Mutating a nanobody against ribonuclease P protein

The target is the protein component of ribonuclease P from Francisella tularensis, possibly a single domain of it: NILDKSEIQQAFDSVENKLRTLHFTFLLAKRNIKDPGLCVILTKKYIKKATKRNLCRRIIKESFLLHKDLLDHKSLIVLSKKT

The starting nanobody, numbered sequentially like the target: QVQLVESGGGLVQAGGSLRLSCAASRRDLDGYVIAWFRQAPGKEREFVAKIILIIDFPTYGDSVKGRFTISRDNAEYLVYLQMDSLKPEDTAVYYCAASTDYVRLRKPEGYEYWGQGTQVTVSS

Computed backbone of the complex, before any changes:
């Protein structure tokens, strides 16, 4: 499920783990309900072309949906980062 | 590394207002969380407010919600803490802090960089 604004706030208040890759930071946060949440924040500052941002959003969402069973009670936050 | 400098502290009467500023060195701060903490005499450092800069999203401690406002100045890498309706219990040294880790953002341990602090004194 895609997080709404209030759920994003709660997720950032409850981050438990972080993983940095070359292009993205992944944050794993505790969620009070079993159904996992997703928040994808890709900025024009780090990924300039909108078509690339949209492609990344689609790939991330598809992977999240494929692996939802591994994320019970978690919210996944994906942030673009400076490489 | 980022350097943080607080300013705007002082003496104010109860019910009054102050605005604190946190000046950060010029760099890309969108990956940072900026927070204010305060420490009153004899007490532990208390979370006051934070702003998640990548989404411009403020969060407040329960004791200050509705009275304090955290905001950023996009042009100057400044973060402000507007403090209204001040009470004697708001008397403390106020610290600006920054984190790129995003873990434990309501606790001092979650922050890598700290300013020197600015004193706020609220008289009755």
């Amino acid at each position: 499920n895609i997080l709404d604004k209030s759920e994003i706030q709660q997720a950032f208040d409850s981050v438990e783990n972080k993983l940095r890759t070359l292009h993205f930071t992944f944050l794993l946060a505790k969620r009070n309900i079993k159904d996992p949440g997703l928040c994808v924040i890709l900025t024009k500052k780090y990924i300039k072309k909108a078509t690339k941002r949209n492609l990344c959003r689609r790939i991330i969402k598809e992977s999240f949906l494929l692996h939802k069973d591994l994320l019970d009670h978690k919210s996944l936050i994906v942030l673009s980062k400076k490489t | 590394q980022v350097q943080l400098v607080e300013s705007g502290g002082g003496l104010v009467q109860a019910g009054g207002s102050l605005r604190l500023s946190c000046a950060a060195s010029r760099r890309d701060l969108d990956g940072y969380v900026i927070a204010w903490f305060r420490q009153a005499p004899g007490k532990e450092r208390e979370f006051v407010a934070k702003i998640i800069l990548i989404i411009d999203f403020p969060t407040y401690g329960d004791s200050v919600k509705g009275r304090f406002t955290i905001s950023r100045d996009n042009a100057e890498y400044l973060v402000y803490l507007q403090m209204d309706s001040l009470k004697p219990e708001d008397t403390a040294v106020y610290y600006c802090a920054a984190s790129t880790d995003y873990v434990r953002l309501r606790k001092p341990e979650g922050y890598e960089y700290w300013g020197q602090g600015t004193q706020v004194t609220v008289s009755s």

All structures and effects on binding here are a computer model's estimates, not measurements.

1. Suppose the binder has tyrosine in place of Lys50, in CDR2. Is that an upgrade? Prediction: yes, and it becomes the current lead. Lysine's salt bridge to the target's Asp13 gives way to a hydrogen bond, and the binder's Leu105 now meets the target's Phe12. Tyrosine may suit this spot because it offers a polar tip without bringing a charge near a greasy patch.

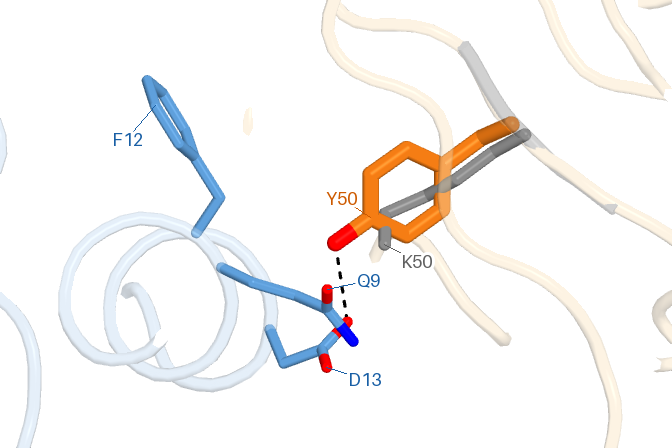
Tyrosine in place of Lys50 near the target's Gln9, Phe12 and Asp13, with the old side chain gray, the new one orange and target residues blue. Dashes in these pictures mark polar contacts in a single prediction; the text goes by what most predictions agree on, which may be fewer bonds.

2. Are leucine in place of Ile52 and glutamate in place of Ile54 worth it? Prediction: probably not; binding falls. Leucine keeps the contact with the target's Phe12. Glutamate still lies against the target's Ile41 and Thr43 but loses Leu79. A charge on this largely hydrophobic surface is a plausible cost, though neither mutation is tried alone.

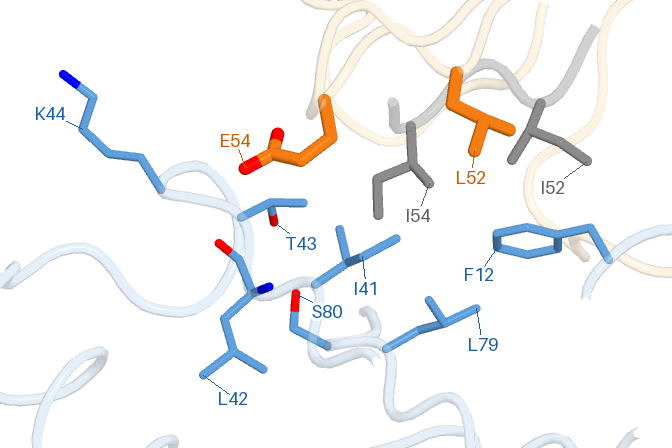
Leucine in place of Ile52 and glutamate in place of Ile54, with the target's Phe12, Ile41, Thr43 and Leu79.

3. Do tryptophan in place of Asp101 and methionine in place of Tyr102, both in CDR3, cost us anything? Prediction: yes, a great deal of binding. Tryptophan rests on the target's Lys18, where aspartate forms a salt bridge. Methionine reaches the target's Leu27 and Leu79 but misses Phe12, which the tyrosine ring also covers. Either loss could matter.

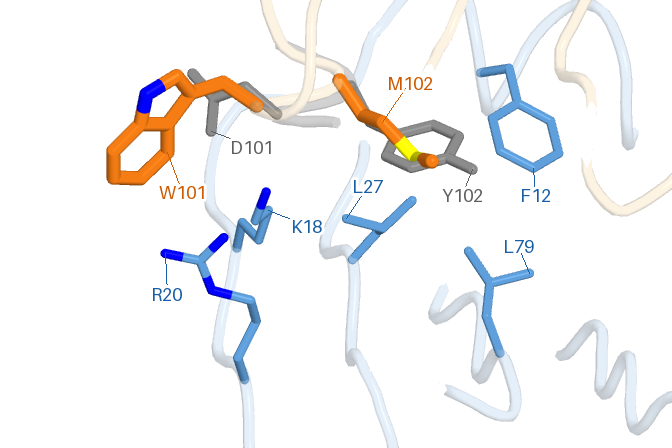
Tryptophan in place of Asp101 and methionine in place of Tyr102, with the target's Phe12, Lys18, Leu27 and Leu79.

4. With lysine in place of Asp28 and asparagine in place of Tyr102, is the binder stronger or weaker than the current lead? Prediction: much weaker. The model cannot place this variant reliably, so only the old contacts offer clues. Asp28, in CDR1, pairs with the target's Lys45, which a lysine might repel, and small, polar asparagine seems a poor match for the hydrophobic patch under Tyr102.

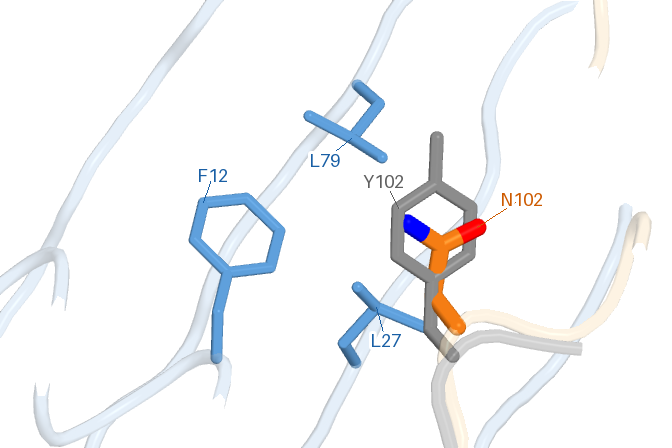
Asparagine in place of Tyr102, with the target's Phe12, Leu27 and Leu79.

5. Would tryptophan in place of Phe57 and glutamine in place of Asp101 be an upgrade? Prediction: no, more of a wash. Tryptophan keeps phenylalanine's contacts with the target's Lys5 and Gln9, adds Ile8 and hydrogen-bonds to Gln9. Glutamine gives up the salt bridge and only grazes the target's Lys18. The changes may cancel, or both may matter little.

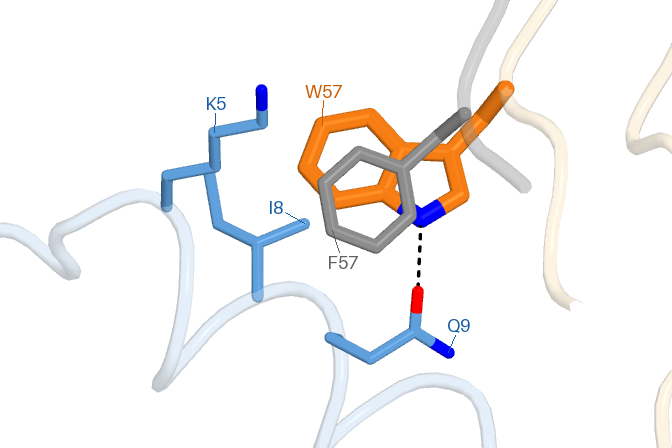
Tryptophan in place of Phe57, with the target's Lys5, Ile8 and Gln9.

6. How about asparagine in place of Asp101: worth it? Prediction: not for binding, which stays about level. The salt bridge to the target's Lys18 becomes a hydrogen bond, and a few contacts elsewhere slip away. The negative charge here appears dispensable.

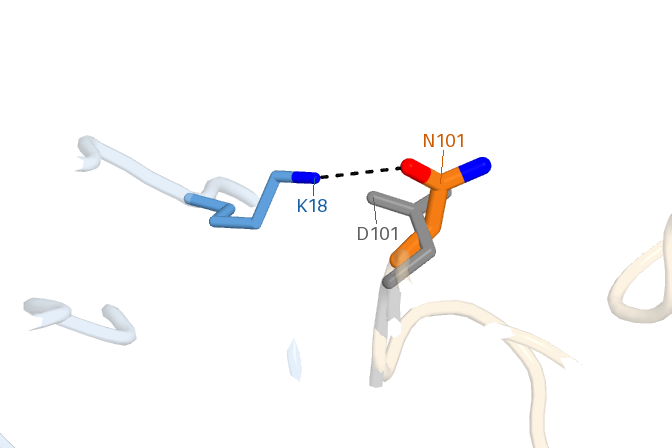
Asparagine in place of Asp101, beside the target's Lys18.

7. Is there a price for serine in place of Leu105 and threonine in place of Arg106? Prediction: yes, binding drops sharply, and no trustworthy pose emerges. In the current lead, Leu105 touches the target's Phe12 and Arg106 forms a salt bridge with its Asp13. Short polar side chains probably cannot do either job.

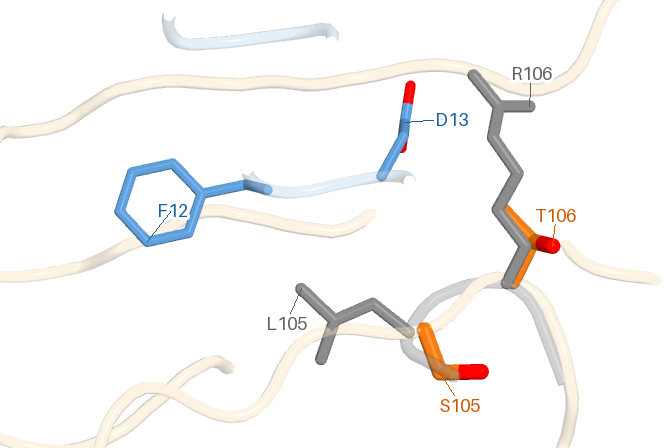
Serine in place of Leu105 and threonine in place of Arg106, laid onto the earlier design's pose by the target's Phe12 and Asp13.

8. Which describes the variant with histidine in place of Val103: stronger or weaker? Prediction: weaker. Valine brushes the target's Val15 and Glu16, while histidine brushes only Val15. Such faint contacts explain little, though a polar ring may fit here less well than an aliphatic side chain.

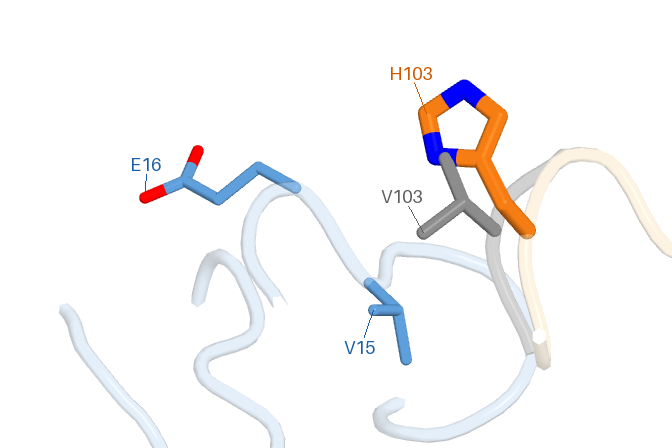
Histidine in place of Val103, near the target's Val15 and Glu16.

9. Suppose we put glutamate in place of Asp28. Does binding improve? Prediction: no, it is about the same. Glutamate preserves both the salt bridge to the target's Lys45 and the hydrogen bond to its Tyr46, so either length of acid seems to serve.

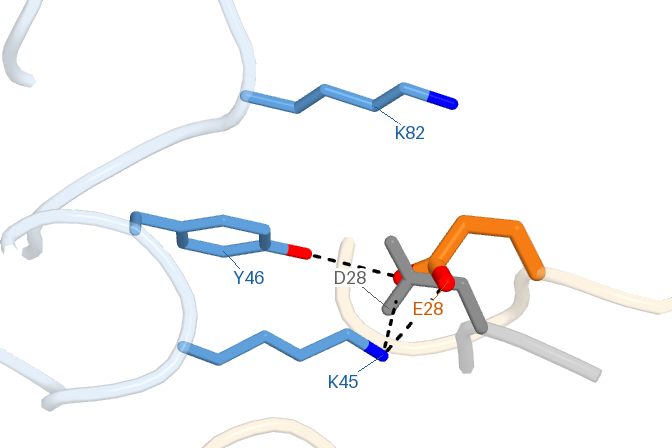
Glutamate in place of Asp28, with the target's Lys45, Tyr46 and Lys82.

10. Is alanine in place of Tyr102 worth having? Prediction: probably not; binding falls steeply, and the model finds no convincing arrangement. A methyl group can hardly span the target's Phe12, Leu27 and Leu79 as the ring does. This lone mutation marks Tyr102 as a likely anchor, whose loss could also account for trials 3 and 4.

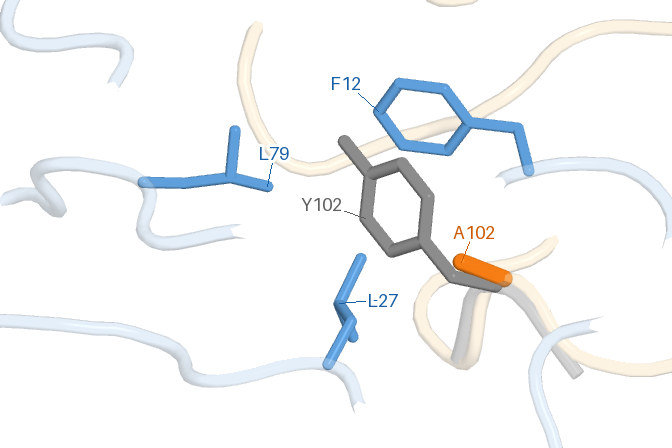
Alanine in place of Tyr102, with the target's Phe12, Leu27 and Leu79.

11. Do phenylalanine in place of Tyr102 and histidine in place of Leu105 cost any binding? Prediction: yes, a lot, and the pose becomes uncertain. Both original residues touch the target's Phe12. Phenylalanine keeps the ring, so the trouble could be the missing hydroxyl, the more polar histidine, or both.

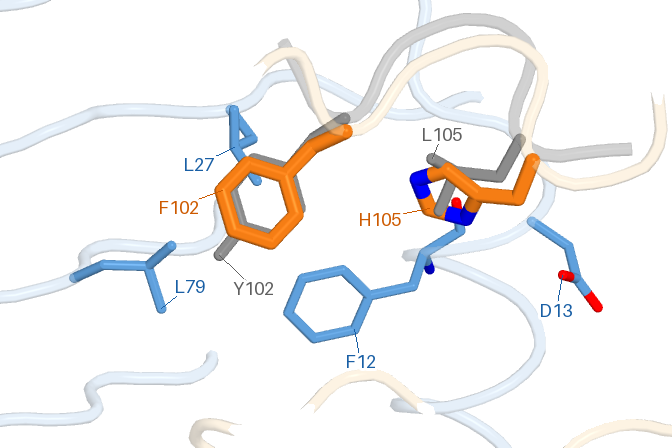
Phenylalanine in place of Tyr102 and histidine in place of Leu105, with the target's Phe12, Asp13, Leu27 and Leu79.

12. Do serine in place of Gly31 and serine in place of Arg106 make a stronger binder or a weaker one? Prediction: a far weaker one, with no dependable pose. Gly31 only skims the target's Tyr46, whereas Arg106 pairs with its Asp13. As in trial 7, suspicion falls on losing arginine, but glycine could matter for loop shape.

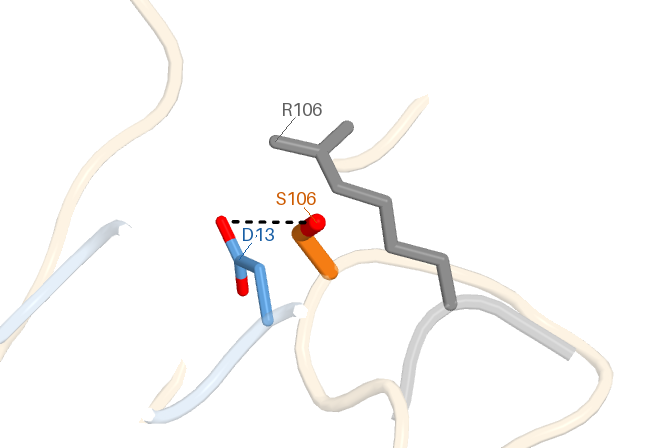
Serine in place of Arg106, beside the target's Asp13.

13. Would the binder be better with asparagine in place of Ile55 and isoleucine in place of Val103? Prediction: yes, an upgrade, and the pair joins Tyr50 in the current lead. Asparagine stays against the target's Ile41 but lets go of Phe12. The slightly larger isoleucine turns a glancing touch on the target's Val15 into real packing. That may help, though the credit cannot be divided.

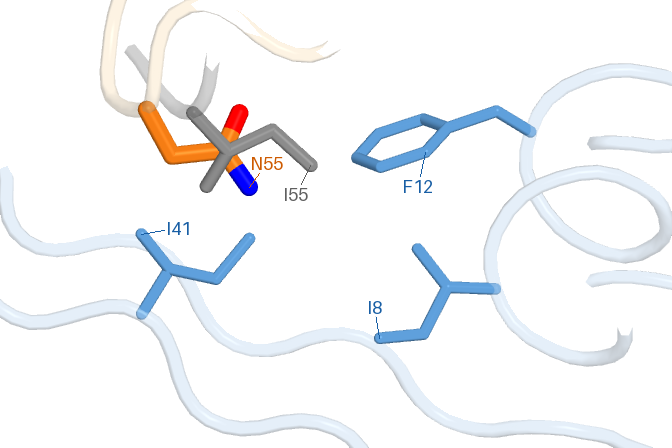
Asparagine in place of Ile55, with the target's Ile8, Phe12 and Ile41.

14. What about tyrosine in place of Asp30: does it pay? Prediction: probably not; a large loss of binding is expected. Tyrosine keeps contact with the target's Tyr46, reaches Thr43 and hydrogen-bonds to Ser80. However, the salt bridge to the target's Lys45 goes, and the binder's Ile54 loses touch with Thr43. An acid apparently suits this lysine-rich region better than a bulky ring.

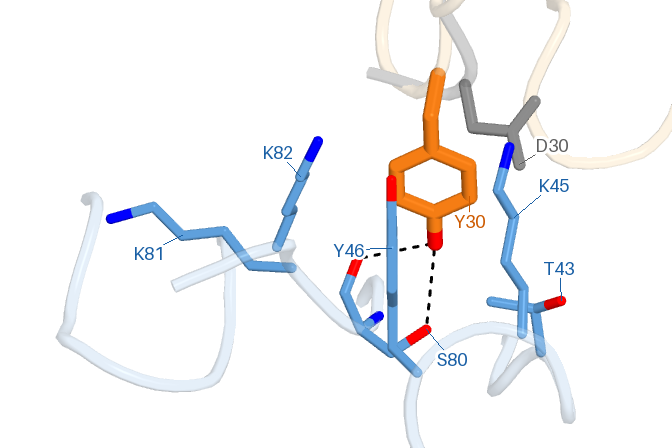
Tyrosine in place of Asp30, with the target's Thr43, Lys45, Tyr46 and Ser80.

15. Do we lose anything with leucine in place of Phe57 and asparagine in place of Asp101? Prediction: no, binding improves, and both enter the current lead. Leucine holds the target's Lys5, Ile8 and Gln9 and adds Phe12, while the backbone of the binder's Pro58 gains a hydrogen bond to Gln9. Asparagine again trades the salt bridge to the target's Lys18 for a hydrogen bond. That swap is neutral on an earlier lead in trial 6, so leucine's fit against the helix is the likelier cause.

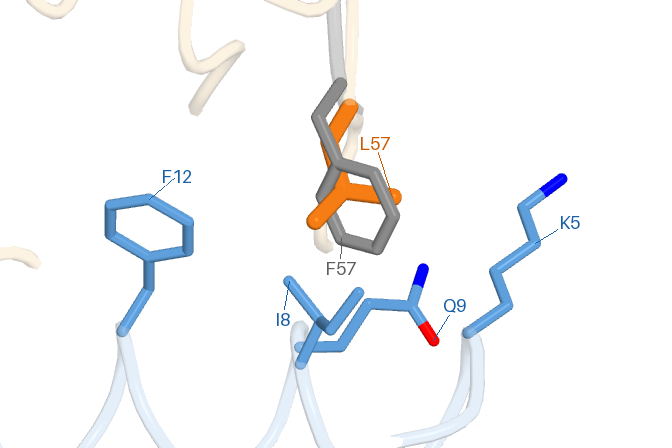
Leucine in place of Phe57, with the target's Lys5, Ile8, Gln9 and Phe12.

16. Stronger or weaker, with tyrosine in place of Asn101 and histidine in place of Ile103? Prediction: weaker. The hydrogen bond to the target's Lys18 and the packing on its Val15 both fade to slight touches. Histidine is also unfavorable alone in trial 8, so tyrosine's share is unclear.

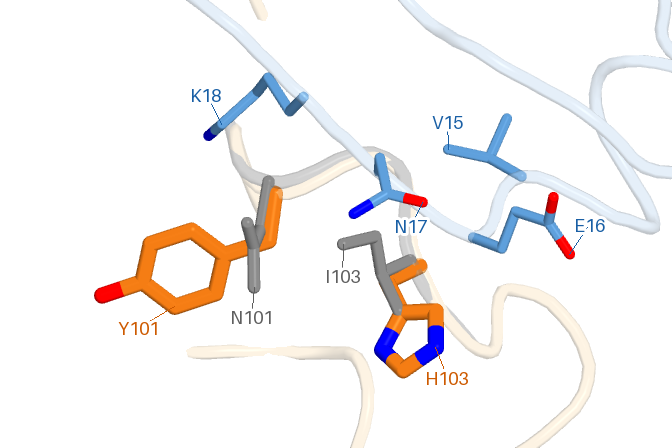
Tyrosine in place of Asn101 and histidine in place of Ile103, with the target's Val15, Glu16 and Lys18.

17. Suppose we swap in lysine in place of Tyr50 and isoleucine in place of Asn55. Is that an upgrade? Prediction: no, a downgrade. Lysine restores the salt bridge to the target's Asp13, and isoleucine touches its Ile41 as asparagine does. Elsewhere, the binder loses contacts with the target's Tyr46 and Ile41. This agrees with trial 1's preference for tyrosine but leaves position 55 unresolved.

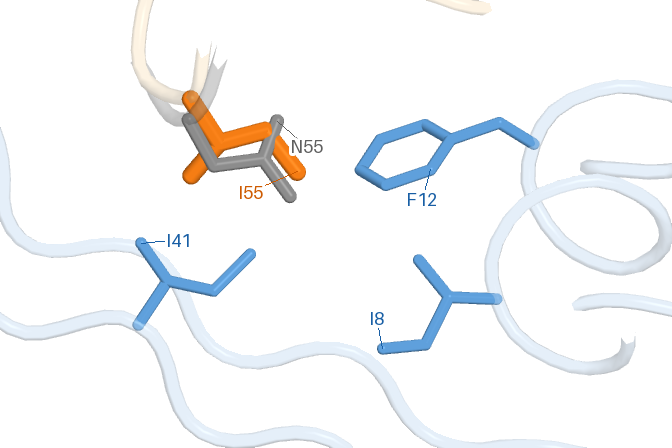
Isoleucine in place of Asn55, with the target's Ile8, Phe12 and Ile41.

The best design overall comes from trial 15 and carries Tyr50, Asn55, Leu57, Asn101 and Ile103. It is predicted to bind far better than the starting nanobody, with a confidently modelled interface.

Its sequence: QVQLVESGGGLVQAGGSLRLSCAASRRDLDGYVIAWFRQAPGKEREFVAYIILINDLPTYGDSVKGRFTISRDNAEYLVYLQMDSLKPEDTAVYYCAASTNYIRLRKPEGYEYWGQGTQVTVSS

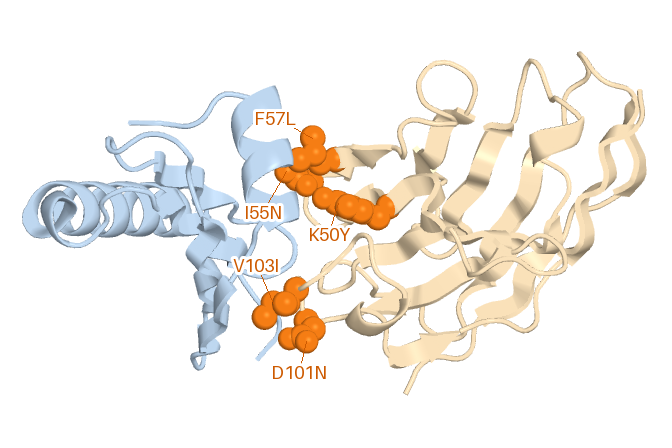
The final complex, with the target pale blue, the binder pale orange and side chains that differ from the start as orange spheres.

What does this target want? Above all, the predictions favor covering its hydrophobic face. The binder's Tyr102 spans the target's Phe12, Leu27 and Leu79, and every variant replacing it is predicted to bind far worse. Aliphatic side chains appear to suit the surroundings: binder Ile52 and Leu57 on target Phe12, Ile54 on Ile41 and Leu79, and Ile103 on Val15. Leu105 looks worth keeping, although it and Arg106 only ever change alongside other residues.

Among polar contacts, the predictions favor binder Tyr50 and Arg106 at the target's Asp13, and acids at binder positions 28 and 30 facing its Lys45. Position 101 accepts aspartate or asparagine opposite the target's Lys18. They argue against shrinking Tyr102, histidine at 103, tyrosine at 30 and, less certainly, a charge at 54 or a short side chain at 106. A salt bridge is not automatically the better contact: at position 50, tyrosine's hydrogen bond comes with stronger predicted binding.